# A minibinder at the surface of a Shewanella LuxR family regulator

The target was a LuxR family transcriptional regulator from Shewanella, and the sequence used may represent only one domain of it.

Target sequence: MTTKTNILLVDDHAIVREGLSSLIEQHQGFLVSAQAESVENALALLQRQTFDIAIVDLSLNKQNGLDLVKDITRQYPETRVLVFSMHPEEIYAERALRAGAKGYLMKSESPETLLVAINKLLDGMVYLSDRMTKMLLGNAMASGKQRTATSFGVQALSDRELEIFTLVGKGHPSKEIALRLRLSVKTVDAVRQNIKNKLGFQCASELVKFAIEYANSL

The starting design was a 70-residue minibinder: MITEEEEEELIKFMYFFLEVIKEQAKSGNFEQAERLAKRIKSYSPDEDFHEVGDEALEEVRRARRRRKKQ

Computed backbone of the complex, before any changes:
């Protein structure tokens, strides 16, 4: 067998796709056979050709990359998804795995780690950092009575709620969040209210404090 | 078009890209390594992009000198 592993890159930043292509194509067995900058482009490519690996960014031009992961794993089960993201693994790695991804890698990792992750996925294994492996193993062992309400509570947030919650933890007020996500301030405030209710807080200041503390614990 | 926070996170990715460029230079692919380094410098007017790109160019020049000494 002399065929190369076909890899799809999905990221809305051209320089990220250029860096990944440069790394991946140094490896004789790998080929970046297509690139996409949006959910729509990625799905169109998947309809036309097959890929062994899809490397997917979670923040695709304000679209939810986790929904793309779900669509790929449901519709194209022979394509293994590696999430490659700037988002903190402590918040997003478990969600990505639940969506069907076979690995999670942060963009701050070394290039050698990316190649390791690709090979693990090709071997039918899941790739996670050592830190996330230990954290998820610890959570599974404590899932009955020892899980913290904090970690479990955040897992109850929808993907949109988690996105807004993360920005709150970075110190952004609703007006900046609304501008950044191209939402109305009213929509952002409604989502913050839903987060407050889901996490059991009585006031907005408790939510902000918790979001900051959670971001700092990462 | 990119936000300040996107720019800061992309700067972290530029260090990933720097390591890729070093591997290109080690393999003797100096023209490709130089092209990628210049791409980093040109991506944004932000000083941090220029600094990483300049570091990448210096790594390519250093690798060229080591090859000539052999």
């Amino acid at each position: 067998m002399t065929t190369k592993t076909n890899i799809l890159l999905v990221d809305d930043h051209a320089i990220v796709r250029e860096g990944l292509s440069s790394l991946i194509e140094q490896h004789q067995g790998f080929l970046v056979s297509a690139q996409a900058e949006s959910v729509e482009n990625a799905l169109a490519l998947l309809q036309r050709q097959t890929f062994d690996i899809a490397i997917v960014d979670l923040s695709l031009n304000k679209q939810n990359g986790l929904d793309l992961v779900k669509d790929i794993t449901r519709q194209y089960p022979e394509t293994r998804v590696l999430v490659f993201s700037m988002h903190p693994e402590e918040i997003y790695a478990e969600r990505a795995l639940r969506a069907g991804a076979k690995g999670y890698l942060m963009k701050s990792e070394s290039p050698e780690t990316l190649l390791v992750a690709i090979n693990k996925l090709l071997d039918g294994m899941v790739y996670l950092s050592d830190r996330m492996t230990k954290m998820l193993l610890g959570n599974a062992m404590a899932s009955g009575k020892q899980r913290t309400a904090t970690s479990f509570g955040v897992q109850a947030l929808s993907d949109r709620e988690l996105e807004i919650f993360t920005l709150v933890g970075k110190g952004h007020p609703s007006k900046e969040i609304a501008l950044r996500l191209r939402l109305s301030v009213k929509t952002v405030d409604a989502v913050r209210q839903n987060i407050k209710n889901k996490l059991g807080f009585q006031c907005a200041s408790e939510l902000v404090k918790f979001a900051i503390e959670y971001a700092n614990s990462l | 078009m990119i936000t300040e926070e996107e720019e800061e996170e992309l700067i972290k990715f530029m260090y990933f890209f720097l390591e890729v460029i070093k591997e290109q230079a080690k393999s003797g692919n100096f023209e490709q390594a130089e092209r990628l380094a210049k791409r980093i410098k040109s991506y944004s007017p932000d000083e941090d992009f220029h600094e990483v790109g300049d570091e990448a160019l210096e790594e390519v020049r250093r690798a060229r000198r080591r090859r000539k000494k052999q």

The site centred on a target helix that presented the hydrophobic Ile15, Val16, Leu20 and Leu23 alongside Glu18, Gly19, Ser22 and Gln26. Nearby lay Phe84 on a strand, His13, Met86 and Lys107 in loops, and Pro111, Glu112 and Arg180 on other helices. The binder's first helix made most of the contacts, with its second helix joining in near target Ile15 and Glu18.

Every structure was computed rather than measured, as was every verdict on whether binding rose, fell or held steady. In each round, a script made changes to the parent sequence, meaning the best design so far.

## The middle of the first helix

In round 1, E9S+F16H gave a poorer predicted binder. Binder Glu9 had rested against target Met86, while binder Phe16 had nestled among target residues including Leu20, Leu23, Phe84 and Pro111. The variant could not be placed reliably. A smaller, polar histidine plausibly suited that oily patch less well, though shortening Glu9 may also have mattered.

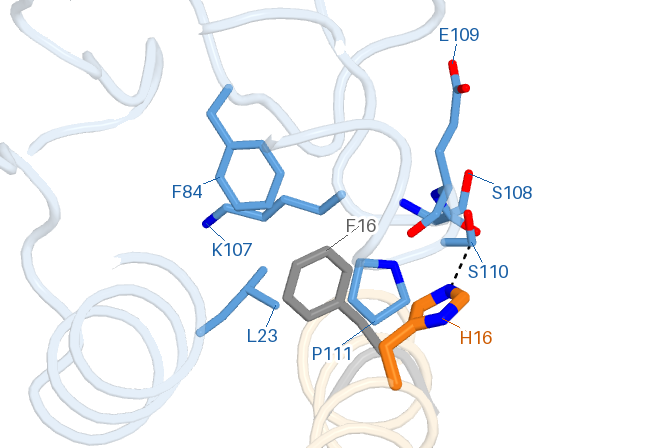
F16H is shown near target Leu23, Phe84 and Pro111, with the old side chain gray, the new one orange and the target's residues blue. In every panel, a dashed line is a polar contact in that particular model; the discussion ignores those that don't recur across predictions.

Round 2 tried F13M+F17Y, and predicted affinity was lower. Binder Phe13 had lain against target Val16 and Phe84, and binder Phe17 against target Ile15 and Gly19. Methionine replaced a rigid ring with a flexible chain and tyrosine added a hydroxyl, but with no dependable pose the cause remained open.

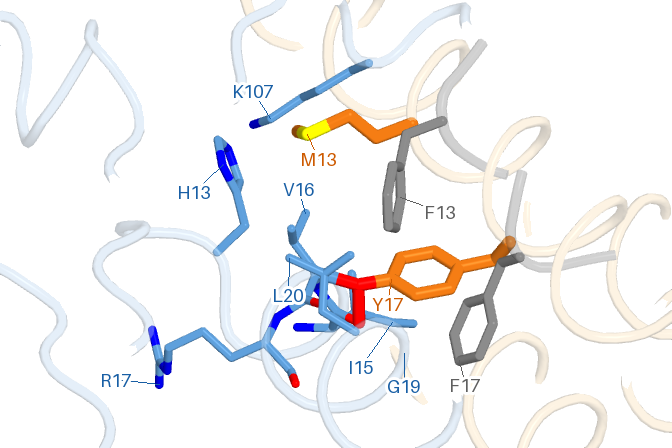
F13M+F17Y is shown with target Ile15, Val16 and Gly19.

F16S+E19F, in round 3, was expected to reduce affinity. Serine removed the ring that binder Phe16 had set into the hydrophobic patch, and phenylalanine added bulk where binder Glu19 had met target Pro111. The binding position became uncertain, perhaps through a cavity at one spot or crowding at the other.

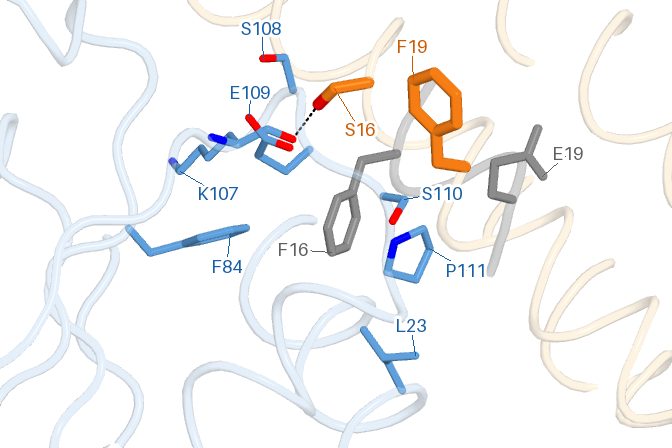
F16S+E19F is shown near target Leu23, Phe84 and Pro111.

Round 4 introduced F13D+Y43L, a poorer predicted binder than the starting design, which remained the parent sequence. Aspartate put a charge where binder Phe13 had met target Val16 and Phe84, and leucine removed the ring that binder Tyr43 had laid on target Ile15. No trustworthy pose emerged, although burying a charge among hydrocarbons is generally costly.

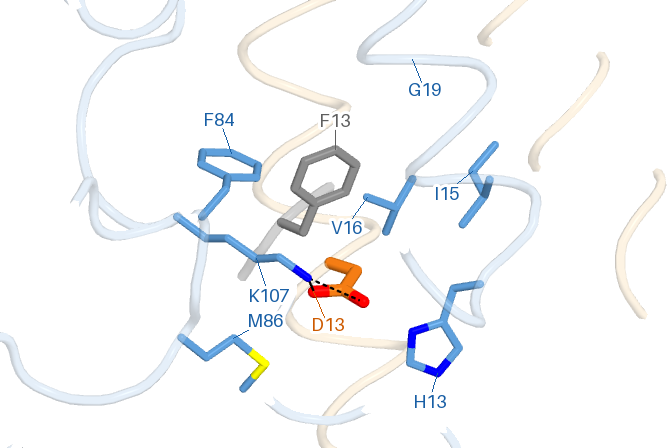
F13D is shown with target Val16, Phe84 and Lys107.

With K12T+F13H in round 5, predicted affinity was much higher, and both changes were carried forward. Binder His13 gave up phenylalanine's contact with target Phe84 but kept Val16, reached the target's own His13 and hydrogen-bonded to target Lys107. Binder Thr12 grazed target Met86 and Lys107, where Lys12 had made no lasting contact. Binder Phe16 also shifted from target Ser110 and Pro111 toward Val16 and Gly19.

Histidine offers both a flat ring and hydrogen-bonding nitrogens, which may have suited this partly polar spot. Removing a positive charge near target Lys107 could also have helped.

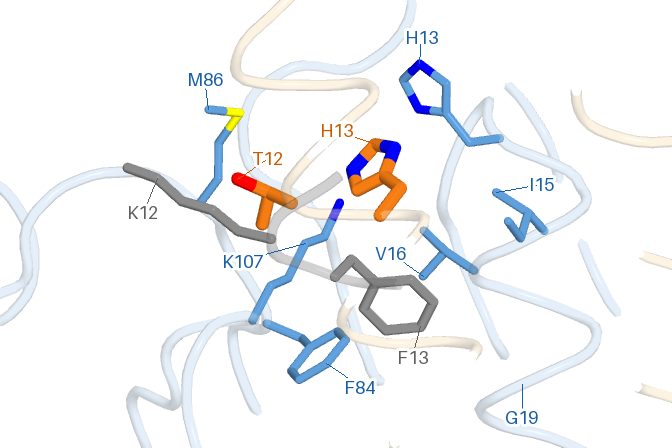
K12T+F13H is shown with target His13, Val16, Met86 and Lys107.

Round 6 applied F16Y+F17Y+E19D to the new parent sequence and yielded a far poorer predicted binder. Binder Phe16 and Phe17 had flanked target Gly19, covering Leu20 and Phe84 on one side and Ile15 on the other, while binder Glu19 had touched target Pro111. The variant had no reliable placement. An added hydroxyl may have been stranded against nonpolar surface without a partner.

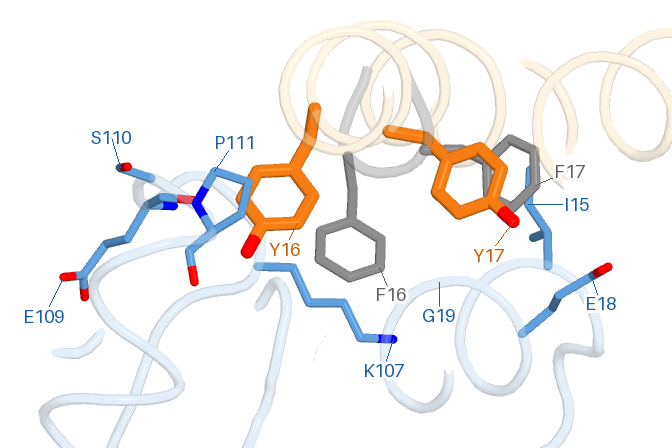
F16Y+F17Y is shown on the earlier design's pose, near target Ile15, Gly19 and Pro111.

In round 7, E9Q+H13R was expected to reduce affinity sharply. Glutamine neutralized binder Glu9, which had lain against target His13 and Met86. Arginine replaced the binder histidine that had hydrogen-bonded to target Lys107. Repulsion from that lysine was a reasonable suspicion, but the pose was too uncertain to confirm it.

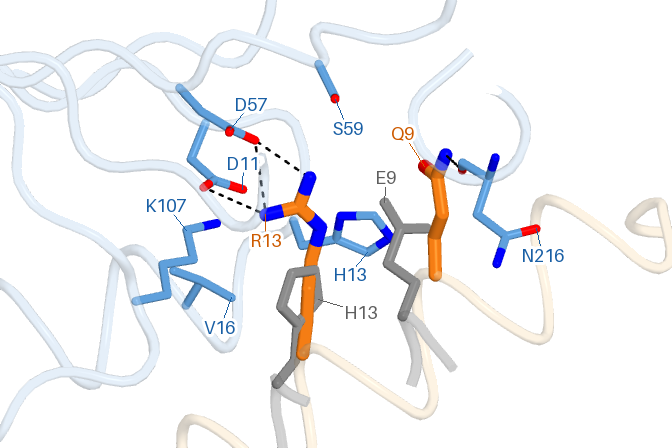
E9Q+H13R is shown with target His13, Val16 and Lys107.

Predicted affinity was also much lower for E6A+F16Y+S27A in round 8, and the modelled complex was unreliable. Binder Glu6 and Ser27 had only brushed target Lys62 and Gln26, respectively, whereas binder Phe16 had been deeply engaged. The hydroxyl at position 16 was therefore the likeliest cause, though it was not tested alone.

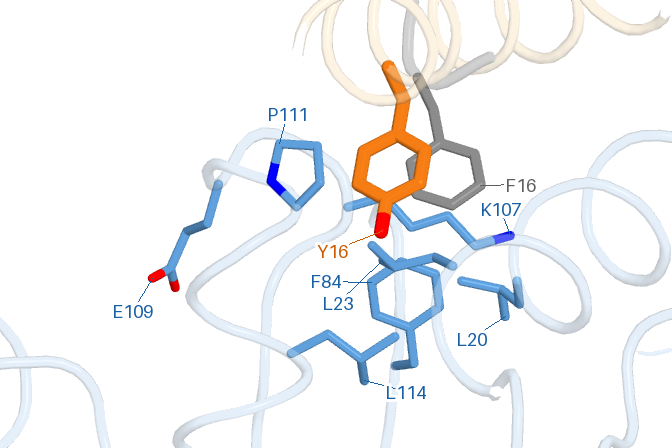
F16Y is shown among target Leu20, Leu23 and Phe84.

## The flanks of the first helix

Round 9 brought E5Y+E19G, a better predicted binder that became the parent sequence. Binder Glu5 had formed salt bridges with target Lys170 and Arg180, whereas Tyr5 lay against target Met86 and Arg180. Exposed salt bridges often contribute little because water competes for the charges, so a ring covering methionine and arginine may have been worth more. Binder Gly19 kept only a faint contact with target Pro111, and the extra room could also have helped.

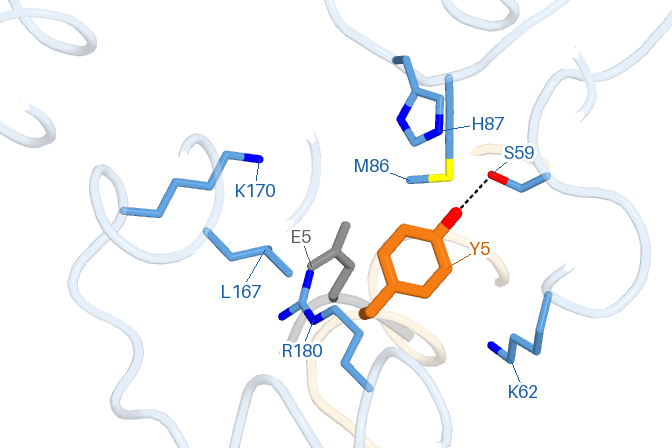
E5Y is shown with target Met86, Lys170 and Arg180.

E6D+E9R lowered predicted affinity in round 10. Binder position 6 had no persistent contact before or after. Binder Arg9 still reached target Met86 but lost the hydrogen bond and close contact that Glu9 had made with target His13. That loss offered the simplest explanation, since glutamate accepts hydrogen bonds and arginine's side chain donates them.

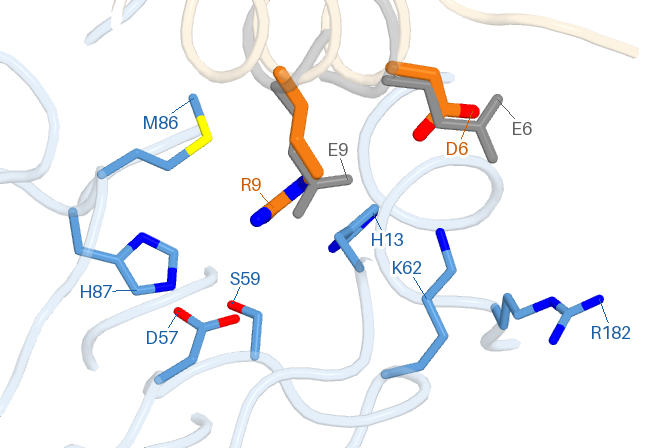
E6D+E9R is shown near target His13, Lys62 and Met86.

Round 11 tested G19V+E23Q, which proved a much poorer predicted binder. Binder Val19 pressed against target Pro111 more than glycine had. Binder Gln23 stayed against target Leu23, removed a negative charge near target Glu112 and hydrogen-bonded to target Gln26. These contacts looked favorable and did not explain the result, though valine may have taken up space needed for a close approach.

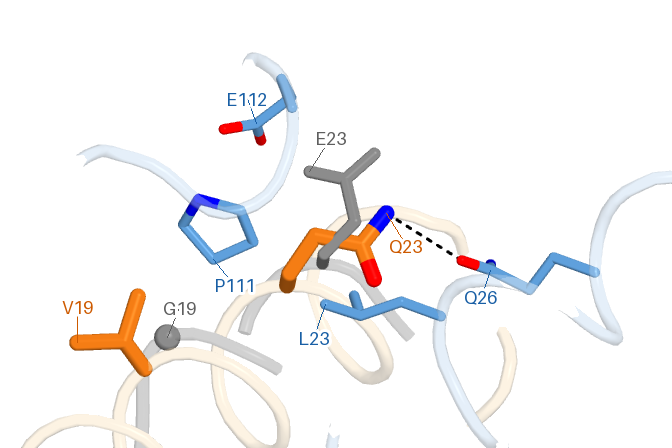
G19V+E23Q is shown with target Leu23, Gln26, Pro111 and Glu112.

## The aromatic side chains across both helices

In round 12, F17Y+Y43F left predicted affinity about the same and was not adopted. Binder Tyr17 kept contact with target Ile15 and Gly19 but not Glu18. Binder Phe43 stayed on target Ala14 and Ile15, replacing tyrosine's hydrogen bond to Glu18 with simple contact. Elsewhere, binder Gln24 and Leu36 made new contacts with target Ser22, while binder Phe16 and Glu23 left target Leu23. Either both swaps were tolerated or their effects cancelled.

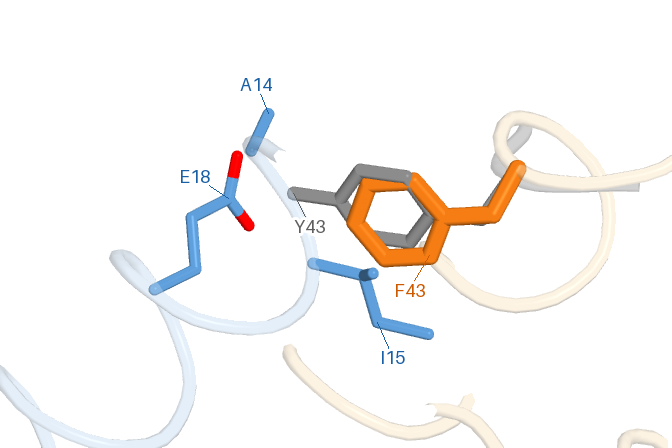
Y43F is shown with target Ala14, Ile15 and Glu18.

Y5I+F16K+F17H, in round 13, was expected to reduce affinity greatly. Isoleucine removed the binder ring lying on target Met86 and Arg180, lysine brought a charge to the patch around target Leu20 and Phe84, and histidine made the contact with target Ile15 more polar. No credible pose remained to separate these liabilities.

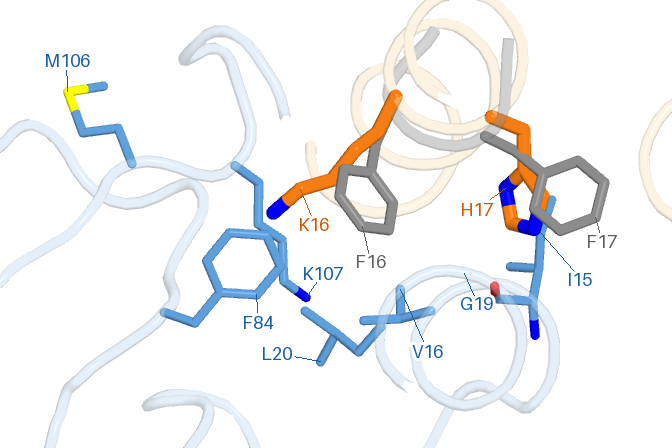
F16K+F17H is shown on the earlier design's pose, with target Ile15, Leu20 and Phe84.

For E9L+Y43L in round 14, predicted affinity was far lower and the placement unresolved. Leucine's side chain could reproduce neither the hydrogen bond from binder Glu9 to target His13 nor that from binder Tyr43 to target Glu18. Since Phe43 had appeared tolerable in round 12, any cost at position 43 more likely came from losing the ring.

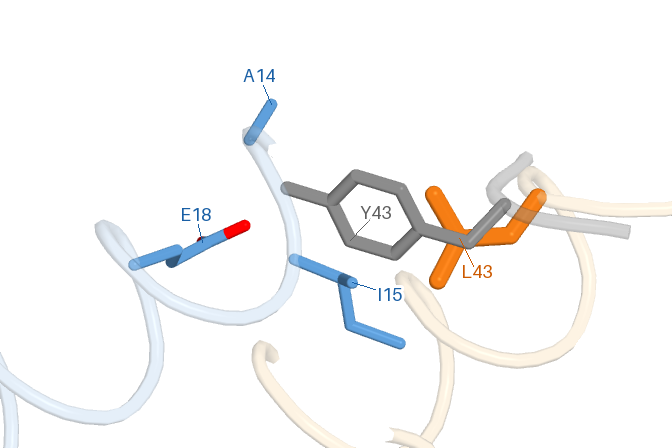
Y43L is shown on the earlier design's pose, beside target Ala14, Ile15 and Glu18.

Round 15 combined F16Y+F17Y+R35Q and produced a much poorer predicted binder. Binder Tyr16 held target Leu20 and Phe84 and reached Pro111, but lost Val16, Gly19 and Leu23. Binder Tyr17 retained only target Ile15, and Gln35 gave up the salt bridge that binder Arg35 had made with target Glu18. Both rings leaving target Gly19 suggested a looser fit, to which the lost charge pair may have added.

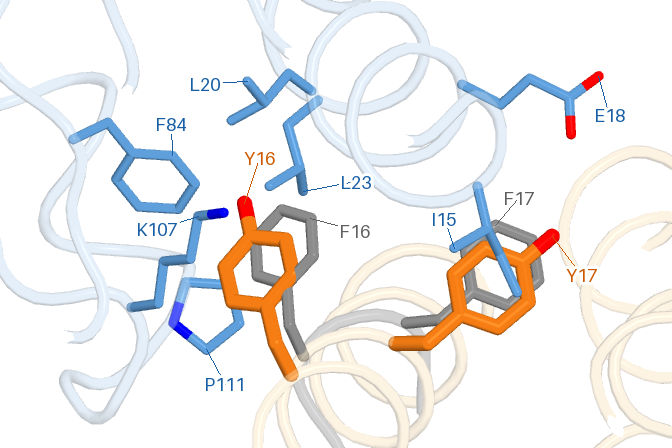
F16Y+F17Y is shown with target Ile15, Glu18, Leu20, Phe84 and Pro111.

## The polar rim at target Ser22 and Gln26

In round 16, M1S+Q24H+Q32E was expected to enhance affinity, and all three changes entered the parent sequence. Binder Gln24 had hydrogen-bonded to the backbone of target Ser22. His24 also bonded to that serine and additionally leaned on target Gln26. Binder Glu32 preserved glutamine's hydrogen bond to target Ser22, and position 1 stayed out of steady contact. Binder Val20 gained target Pro111 and Leu36 gained Ser22, while Phe16 and Glu23 lost Leu23. The histidine ring was a plausible contributor, but its share could not be isolated.

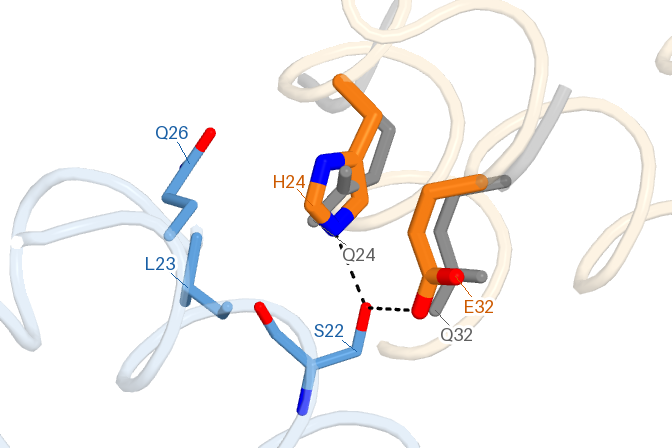
Q24H+Q32E is shown with target Ser22, Leu23 and Gln26.

With T3S+F17Y+H24N in round 17, predicted affinity was lower. Binder position 3 made no lasting contact in either form, and binder Tyr17 again lost target Glu18. Binder Asn24 hydrogen-bonded to target Ser22 and Gln26 but lacked histidine's broad face. Binder Phe16 and Glu23 regained target Leu23, but Met14 left Ile15, Val20 left Pro111, and Asn29 lost its hydrogen bond to Gln26. An extra hydrogen bond at position 24 apparently did not offset these losses.

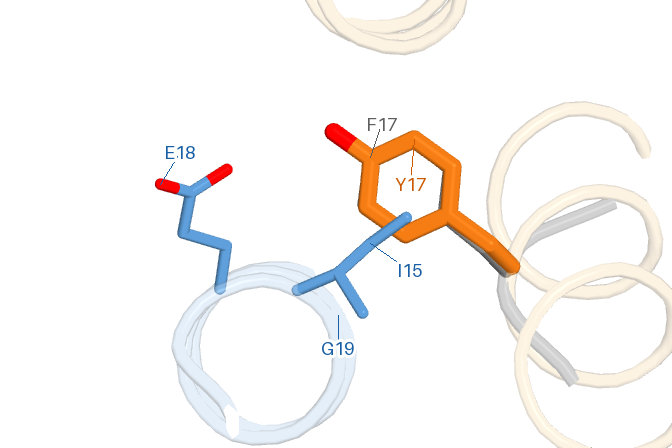
F17Y is shown with target Ile15, Glu18 and Gly19.

## The interface as a whole

The best design came from round 16 and carried M1S+E5Y+K12T+F13H+E19G+Q24H+Q32E. It was a far better predicted binder than the starting design, with a confidently modelled interface.

Final sequence: SITEYEEEELITHMYFFLGVIKEHAKSGNFEEAERLAKRIKSYSPDEDFHEVGDEALEEVRRARRRRKKQ

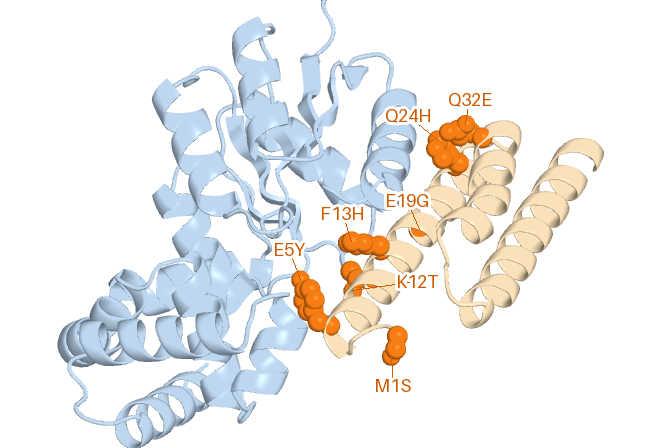
The whole final complex is shown with the target pale blue, the binder pale orange and the side chains that differ from the start as orange spheres.

Because changes always came in groups, preferences at single positions remained inferences. At the centre, the predictions favored phenylalanine at binder position 16, against target Gly19, Leu20 and Phe84, and an aromatic ring at 17, over target Ile15. Toward the target's loops, they favored binder His13 bonded to target Lys107 with Thr12 beside it, binder Glu9 bonded to target His13, and binder Tyr5 over target Met86 and Arg180.

At the rim, the favored design had a minimal side chain at binder position 19, with binder His24 and Glu32 bonding to target Ser22. Its second helix offered Arg35 and Arg39 to target Glu18 and an aromatic ring at 43 to target Ala14 and Ile15.

The predictions argued against polar or charged groups at binder position 16, even tyrosine's hydroxyl, and against replacing Glu9, putting arginine at 13, adding bulk at 19 or using leucine at 43. Overall, they favored a nonpolar centre bordered by polar groups that each had a partner on the target.